Client: The target is a histidine phosphatase family protein from Bacillales.

Target sequence: MTTIAFIRHGETDWNIERRAQGCMDIPLNEQGIKQARALAERLRAEKWDAIYASPLSRAFKTAEAIQELTGLDIVPDDRLREISFGETEGTTEAERIERWGEDWIQLELGRETNELADIRWQEVLREIVQNHENQKVLIVTHGALLVRIYKSLLQDKTDKWYGLNNTSLSIFKLQDQNWSCELFNCQKHLEEANTI

Starting minibinder sequence: SELSEEEEDAEMMELISDFGGSQFTPADKAALLKRLRKIREQAKKNGNTPEEREKALSQMRKVLFDASVEKGEKLSDEYYN

Predicted complex (target, then binder):
């Protein structure tokens, strides 16, 4: 049985502004750093065996907060990068509508296809599972990629979007080729702001 | 041993929090708690065996997953909205 904990990176200023980030290397903001530290304090209470992360700084810095408290080395992997949004990177929805119209999402604007994204995350996840039998692995990555992963692991064929929180923690277990979700989009580490 | 009704409710509230609880309003949490209580009551009526308790937990997680996805859909992210 292998346990995978998926993590969306901490907050950036472009999350606040609702700007598409994709492959652009936007750093954590001050709140994102605090979120990553809170997540790391939560995760240090359990034993983990490995950390994999997207090399984009917002994800890698989130993983570094965990490394600081667990001592685990981070394995960066380009296949864990966010989906490329092509020409829409750096834009808000209002800007996309103004520039390309209300039906902008139907245009060929260079977004990485779901098929290409699925190929790369499936490859890296397969390798991780093969290398970590009976282990607990952390994967720090990005929102749009995680939606692809979760839909596949949960066999959700709908077009519904999953609104994932920054530093959200989702735990999946693989046993006998079957995935199960034990925890989904959890932010308990951020809910302890009113400590005595 | 056996949990009090208050301890059972606390466990179910923690489970609600495990599935994106910060997105749920107090009314959402109350409605979800009602649904989880019914699942637990049914497991008890079915003999409360370890198998029935595991089945009930799986059903509770499915209910909470579906609710979290529906709530999160209304909080769309920047790349699909």
């Amino acid at each position: 049985m292998t346990t995978i904990a998926f993590i969306r990176h901490g907050e950036t200023d472009w999350n606040i502004e609702r700007r598409a980030q994709g492959c652009m290397d936007i750093p954590l903001n001050e709140q994102g750093i605090k979120q990553a530290r809170a997540l790391a304090e939560r995760l240090r209470a359990e034993k983990w065996d490995a950390i994999y992360a997207s090399p984009l700084s917002r994800a890698f810095k989130t993983a570094e907060a965990i490394q600081e408290l667990t001592g685990l080395d981070i394995v960066p992997d380009d296949r864990l990068r966010e989906i490329s949004f092509g020409e829409t990177e750096g834009t808000t929805e209002a800007e996309r509508i103004e520039r390309w119209g209300e039906d902008w999402i139907q245009l060929e604007l260079g977004r990485e296809t779901n098929e290409l994204a699925d190929i790369r995350w499936q490859e890296v996840l397969r390798e991780i599972v093969q290398n970590h039998e009976n282990q607990k692995v952390l994967i720090v990555t990005h929102g749009a990629l995680l939606v692809r992963i979760y839909k596949s692991l949960l066999q959700d064929k709908t077009d519904k979007w999953y609104g994932l929180n920054n530093t959200s923690l989702s735990i999946f277990k693989l046993q006998d080729q079957n995935w199960s979700c034990e925890l989904f989009n959890c932010q308990k580490h951020l809910e302890e702001a009113n400590t005595i | 041993s056996e949990l009090s009704e208050e301890e059972e409710d606390a466990e179910m509230m923690e489970l609600i929090s495990d599935f994106g609880g910060s997105q749920f309003t107090p009314a959402d949490k109350a409605a979800l708690l009602k649904r989880l209580r019914k699942i637990r009551e049914q497991a008890k009526k079915n003999g409360n065996t370890p198998e029935e308790r595991e089945k009930a937990l799986s059903q509770m997680r499915k209910v909470l997953f579906d609710a979290s996805v529906e709530k999160g859909e209304k909080l769309s992210d920047e790349y699909y909205n």

Consultant: All the structures and binding outcomes here are computed predictions, not laboratory measurements.

Client: What does p.Ser76Asn do, in the binder's tail loop?

Consultant: It is predicted to strengthen binding. Ser76 only grazes target Arg18, whereas Asn76 hydrogen-bonds to target Trp161 and rests against it. The longer amide side chain may reach a partner that serine cannot, though the binder also shifts position. This mutant becomes the best design so far.

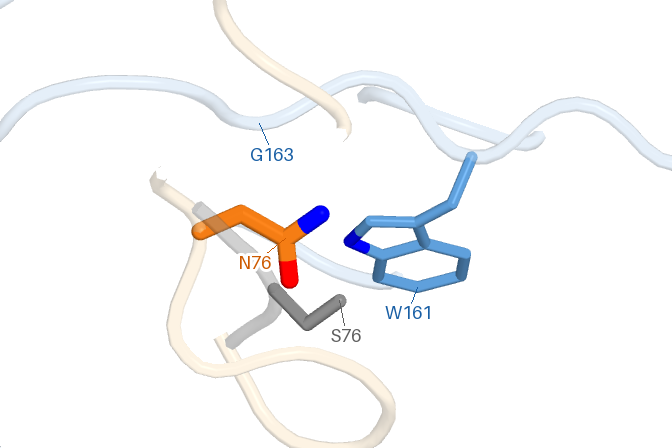
Close-up of p.Ser76Asn, with the old side chain gray, the new one orange, and target Trp161 and Gly163 blue. Only one of the repeated predictions is pictured each time, with dashes for its possible hydrogen bonds; the text follows the consensus of the predictions, so the two can differ.

Client: Building on that, what about p.Phe19Trp, in the loop after helix 1?

Consultant: The mutant ranks lower. Phe19 lies against target Glu182, Leu183 and Phe184, and tryptophan adds Cys181 to these. However, binder Asp18 loses its packing against Leu183 and its backbone hydrogen bond with Phe184. The larger ring probably displaces its neighbour.

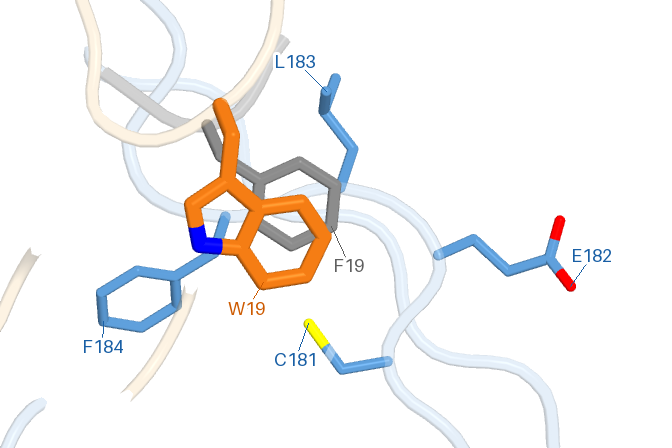
The p.Phe19Trp replacement beside target Cys181, Glu182, Leu183 and Phe184.

Client: And p.Gln23Arg, further along that loop?

Consultant: It is expected to hurt. Gln23 brushes target Gly163, Asn165 and Asn185. With arginine, the binder cannot be placed reliably, so there are no new contacts to interpret. A long, positive side chain may be a poor match for this uncharged patch.

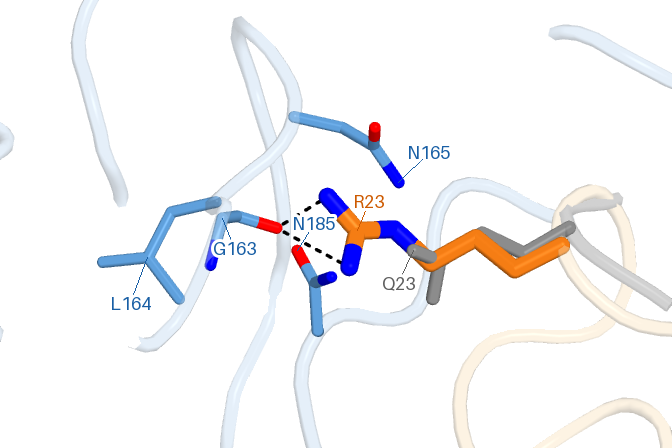
The p.Gln23Arg replacement with target Gly163, Leu164, Asn165 and Asn185.

Client: How does p.Asp77Trp fare in the tail?

Consultant: It is inferior by the score. Asp77 makes faint contact with target Arg8, Asn15 and Arg18, while Trp77 settles against target Trp161. Binder Glu73 and Leu75 also engage Trp161, and Asn76 meets target Ile105. In helix 3, though, Phe65 loses target Tyr162 and Val69 loses target Phe184. That hydrophobic packing may be worth more than the gains.

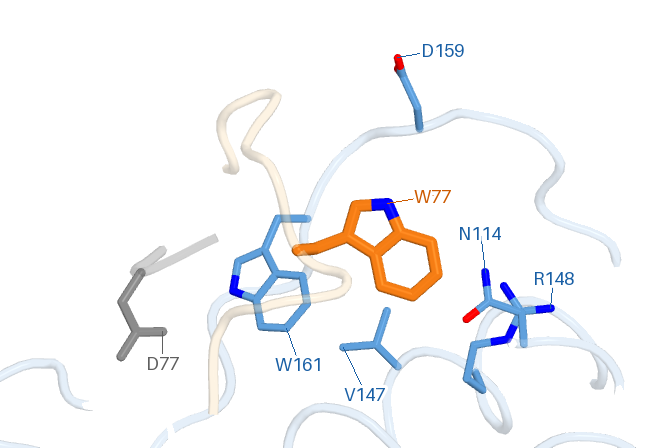
The p.Asp77Trp replacement near target Arg148, Asp159 and Trp161, with the old binder overlaid on the new pose.

Client: What happens with p.Asp18Asn, in helix 1?

Consultant: It is predicted to weaken binding. Both residues pack against target Leu183 and form a backbone hydrogen bond with Phe184. The neutral amide, however, turns a salt bridge with target Lys188 into a hydrogen bond, which suggests that the charge matters. Binder Val69 also comes away from Phe184.

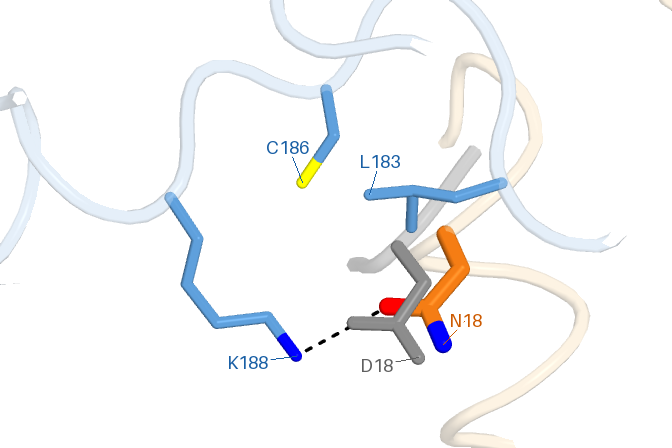
The p.Asp18Asn replacement beside target Leu183, Cys186 and Lys188.

Client: What about p.Phe65Ser, in helix 3?

Consultant: This ranks below the best design so far. Phe65 nestles against target Leu154, Tyr162 and Phe184, and the serine mutant has no trustworthy modelled arrangement. A small polar side chain presumably cannot cover that hydrophobic surface.

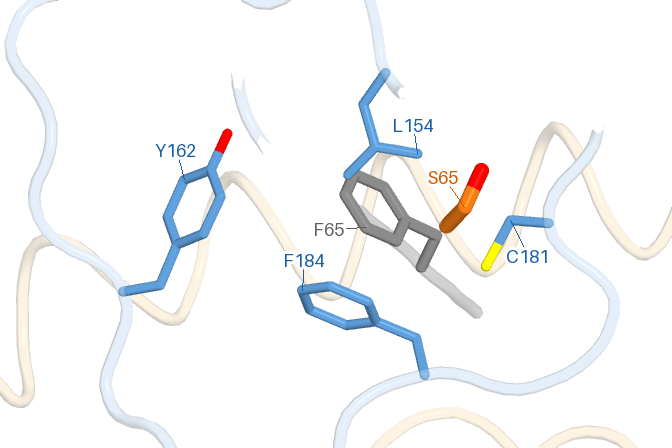
The p.Phe65Ser replacement with target Leu154, Tyr162, Cys181 and Phe184.

Client: And p.Val69Ile, one turn along the helix?

Consultant: The replacement is predicted to diminish binding. Valine and isoleucine both touch target Lys160, Tyr162 and Phe184, so the contacts do not explain the drop. There may be little room for an extra carbon.

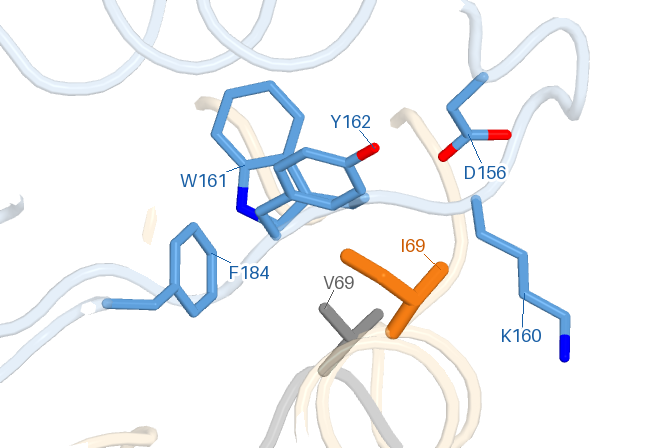
The p.Val69Ile replacement near target Lys160, Tyr162 and Phe184.

Client: What comes of p.Ser22Gln, in the loop after helix 1?

Consultant: It is predicted to boost binding. Ser22 hydrogen-bonds to target Gln187, whereas Gln22 lies against both Gln187 and Glu191. Its greater length plausibly covers more of this polar surface. Gln22 joins Asn76 in the best design so far.

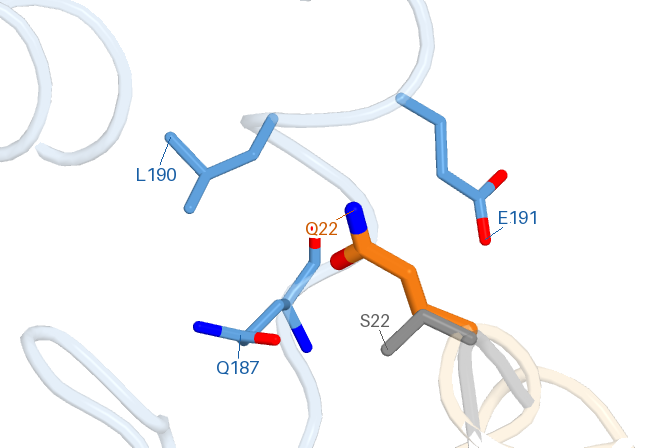
The p.Ser22Gln replacement beside target Gln187, Leu190 and Glu191.

Client: How about p.Val69Ala, back in helix 3?

Consultant: That mutant ranks far lower. Of valine's target partners, Lys160, Tyr162 and Phe184, alanine keeps only Tyr162. The binder moves, and its Phe19 loses target Leu183, although its Tyr80 gains target Trp104 and Arg111. Since isoleucine also ranks lower, this site seems to favor valine's size and shape.

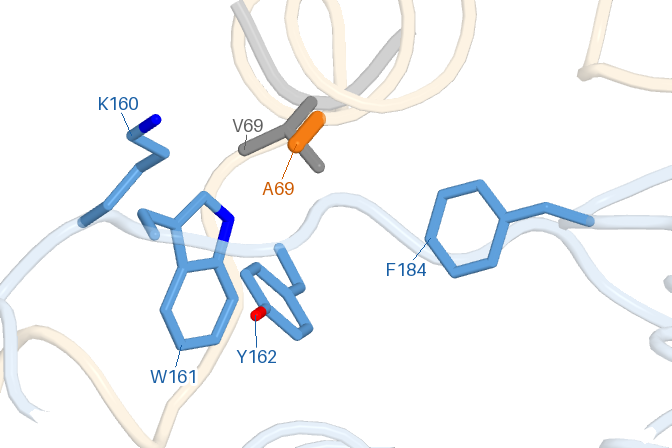
The p.Val69Ala replacement with target Lys160, Trp161, Tyr162 and Phe184.

Client: What does p.Glu78Asp do in the tail?

Consultant: Predicted binding is essentially unchanged, and Glu78 stays. Glutamate has no consistent target partner in this design, while aspartate forms a salt bridge with target Arg8. An added salt bridge evidently does not guarantee a higher rank.

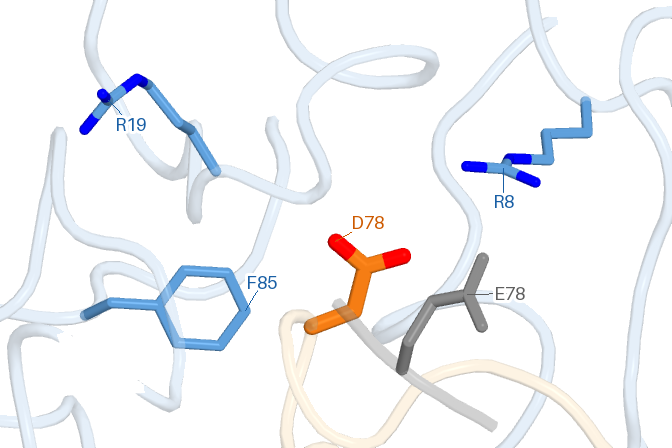
The p.Glu78Asp replacement near target Arg8, Arg19 and Phe85, with the old binder overlaid on the new pose.

Client: And p.Gln22Tyr, in the loop after helix 1?

Consultant: It is expected to hurt considerably. Tyrosine keeps glutamine's contact with target Gln187 but gives up Glu191, instead packing against target Asn165 and hydrogen-bonding to it. That exchange hardly explains so large a drop, though a rigid ring may fit less easily than a flexible amide side chain.

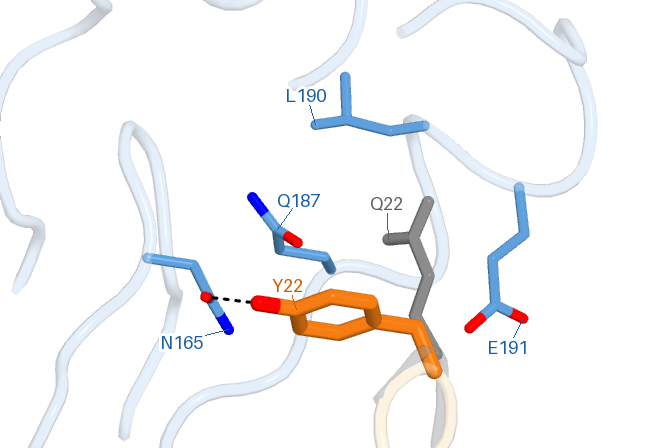
The p.Gln22Tyr replacement with target Asn165, Gln187, Leu190 and Glu191.

Client: What is the effect of p.Ser17Thr, in helix 1?

Consultant: The mutant is far inferior by the score. Ser17 skims target Cys186, Lys188 and Glu191. Threonine skims only Cys186 and Glu191, and binder Tyr79 picks up target Thr88. These small differences leave the result unexplained, although threonine's branched side chain is generally less comfortable in a helix.

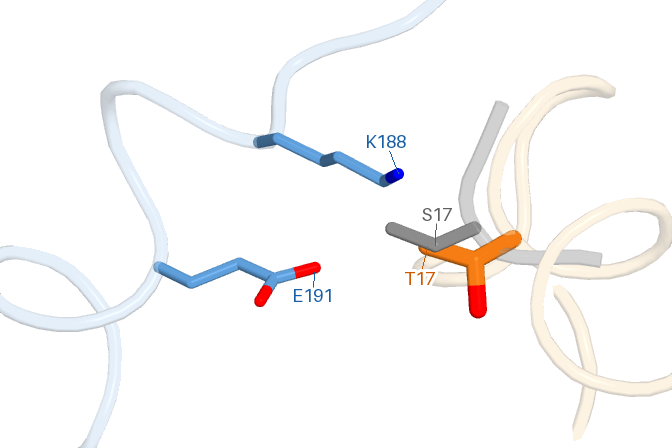
The p.Ser17Thr replacement beside target Lys188 and Glu191.

Client: How does p.Tyr79Asn do in the tail?

Consultant: It ranks about level with the best design so far and is not kept. Tyr79 has only glancing contact with target Arg19, Ala20 and Gln21. Asn79 rests on target Trp161, and binder Tyr80 gains target Trp104. The tail seems able to adopt different arrangements of similar merit.

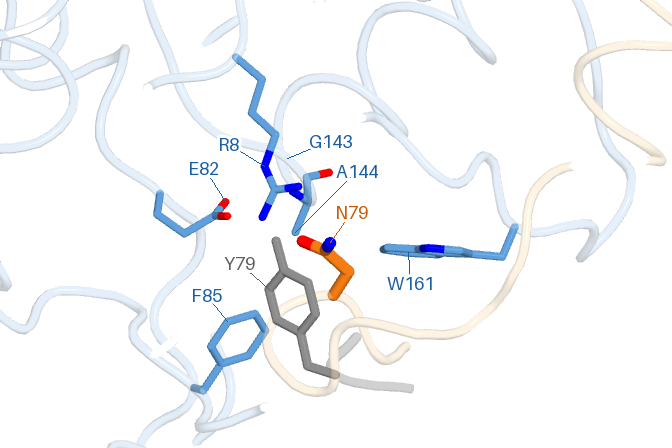
The p.Tyr79Asn replacement near target Phe85, Ala144 and Trp161, with the old binder overlaid on the new pose.

Client: What about p.Phe19Tyr, just after helix 1?

Consultant: It is predicted to weaken binding sharply. Phe19 here lies along target residues Cys181 through Phe184. Tyrosine hydrogen-bonds to the backbone of target Glu182 and packs only against Phe184. The binder shifts: its Asp18 and Gly20 lose their backbone hydrogen bonds with Phe184, and its Arg61 stops packing against Glu182, although its Gln23 gains a hydrogen bond to target Asn165. Satisfying the added hydroxyl may pull the loop out of register.

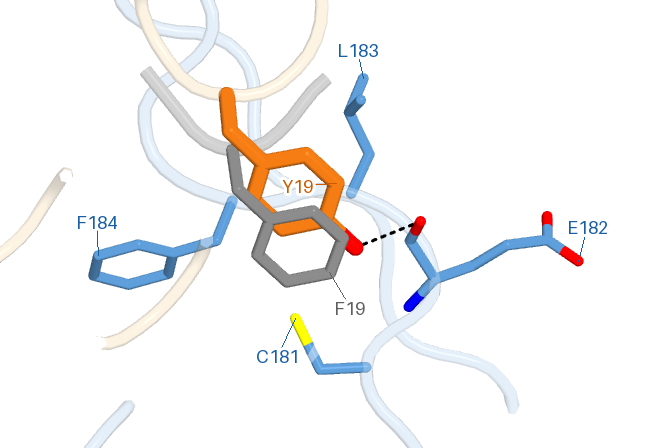
The p.Phe19Tyr replacement beside target Cys181, Glu182, Leu183 and Phe184.

Client: And p.Gly20Tyr, next door in the loop?

Consultant: This mutant ranks much lower. Gly20 forms a backbone hydrogen bond with target Phe184, and with tyrosine the binder's placement becomes uncertain. Such a close approach probably relies on glycine's flexibility and lack of a side chain.

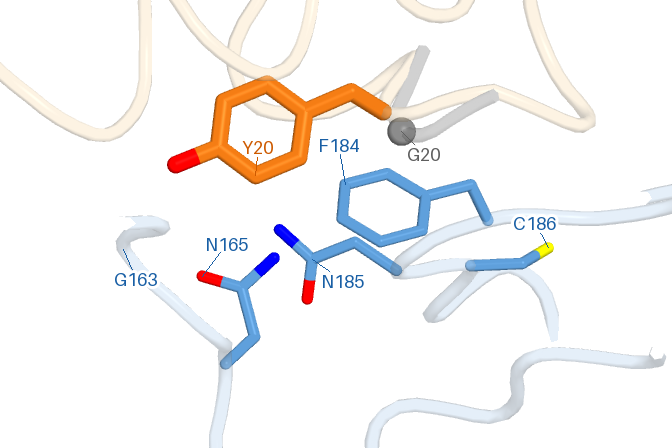
The p.Gly20Tyr replacement with target Gly163, Asn165, Phe184 and Asn185.

Client: What happens with p.Gln23Asn, in the same loop?

Consultant: It is predicted to strengthen binding greatly. Gln23 only brushes target Asn165 and Asn185, whereas Asn23 hydrogen-bonds to Asn165. Binder Gln22 gains hydrogen bonds to Asn165 and the backbone of Asn185, and binder Gly72 pairs backbone to backbone with target Gly163. The shorter amide may let the loop settle closer, which would also fit the lower rank of the long arginine. Asn23 is carried forward with Gln22 and Asn76.

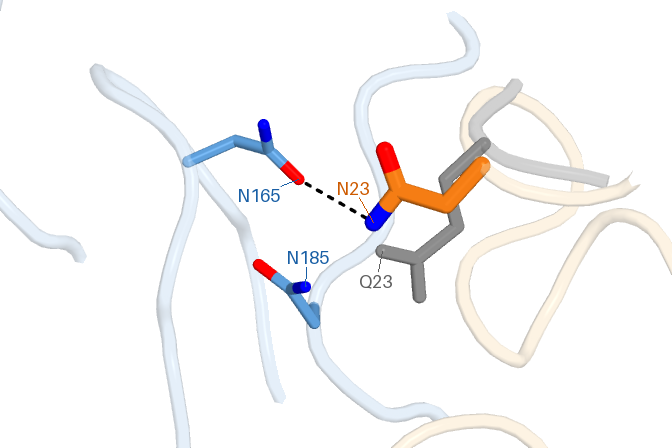
The p.Gln23Asn replacement beside target Asn165 and Asn185.

Client: On that background, how does p.Glu78Phe fare in the tail?

Consultant: It is predicted to diminish binding substantially. In the best design so far, Glu78 now lies against target Phe85 and Trp161 and forms a salt bridge with Arg111. Phenylalanine finds no lasting partner. The binder also loses the hydrogen bonds from Gln22 to target Asn165 and from Gly72 to target Gly163, plus Arg61's salt bridge with target Glu182. Since aspartate is tolerated in the earlier design, negative charge may be what counts here.

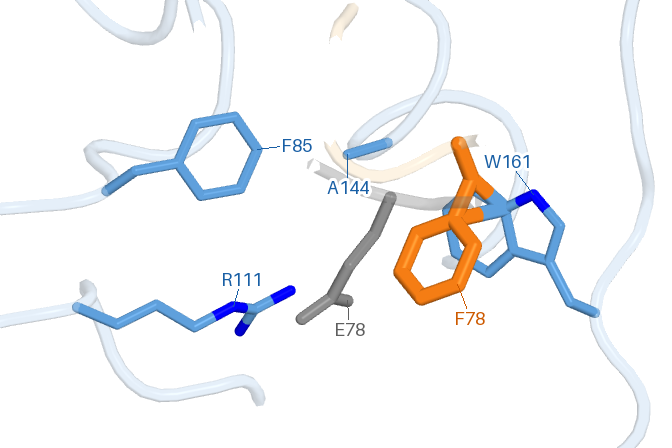
The p.Glu78Phe replacement with target Phe85, Arg111, Ala144 and Trp161.

Client: What about p.Asp18Trp, in helix 1?

Consultant: It is expected to hurt. Tryptophan preserves the packing against target Leu183 and the backbone hydrogen bond with Phe184, but forfeits the salt bridge with Lys188. Binder Arg61 also loses its packing against target Glu182. As with asparagine, the missing charge is a likely cause.

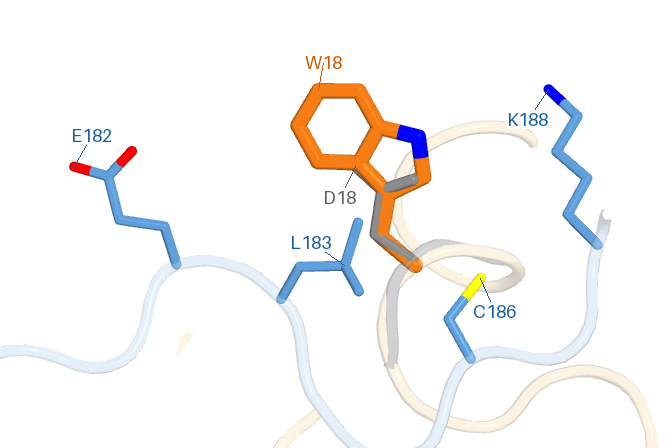
The p.Asp18Trp replacement beside target Glu182, Leu183, Cys186 and Lys188.

Client: Which design is best overall?

Consultant: The one carrying p.Ser22Gln, p.Gln23Asn and p.Ser76Asn. It ranks far higher than the starting design, and its interface is predicted with confidence.

Final sequence: SELSEEEEDAEMMELISDFGGQNFTPADKAALLKRLRKIREQAKKNGNTPEEREKALSQMRKVLFDASVEKGEKLNDEYYN

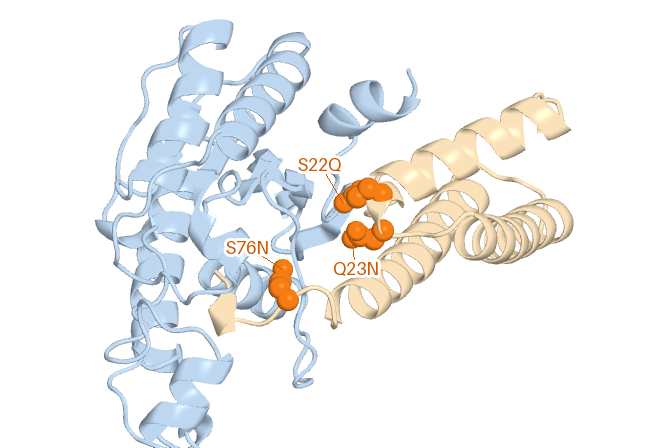
The whole final complex, with the target pale blue, the binder pale orange, and the side chains that differ from the start as orange spheres.

Client: So what does this target want from a binder?

Consultant: The predictions favor a close fit along target Cys181 to Lys188. Binder Asp18 and Gly20 pair with the backbone of target Phe184, with phenylalanine preferred between them at position 19. Binder Glu14 and Asp18 offer negative charge to target Lys188, and binder Arg61 meets target Glu182, though of these charges only Asp18 is tested by a replacement.

In helix 3, they favor hydrophobic side chains of well-matched size, Phe65 and Val69, over target Tyr162 and Phe184. Around this core, amides do well: binder Gln22 and Asn23 at target Asn165, and binder Asn76 at target Trp161. An acidic residue suits binder position 78, although the tail's contacts vary between models and deserve less trust.

The predictions argue against bulky replacements at binder positions 19, 20, 22, 23 and 77, loss of the acid at 18 or 78, threonine at 17, serine at 65, and resizing Val69. A new contact tends to be a poor trade when it disturbs the backbone pairing or the hydrophobic packing around target Phe184.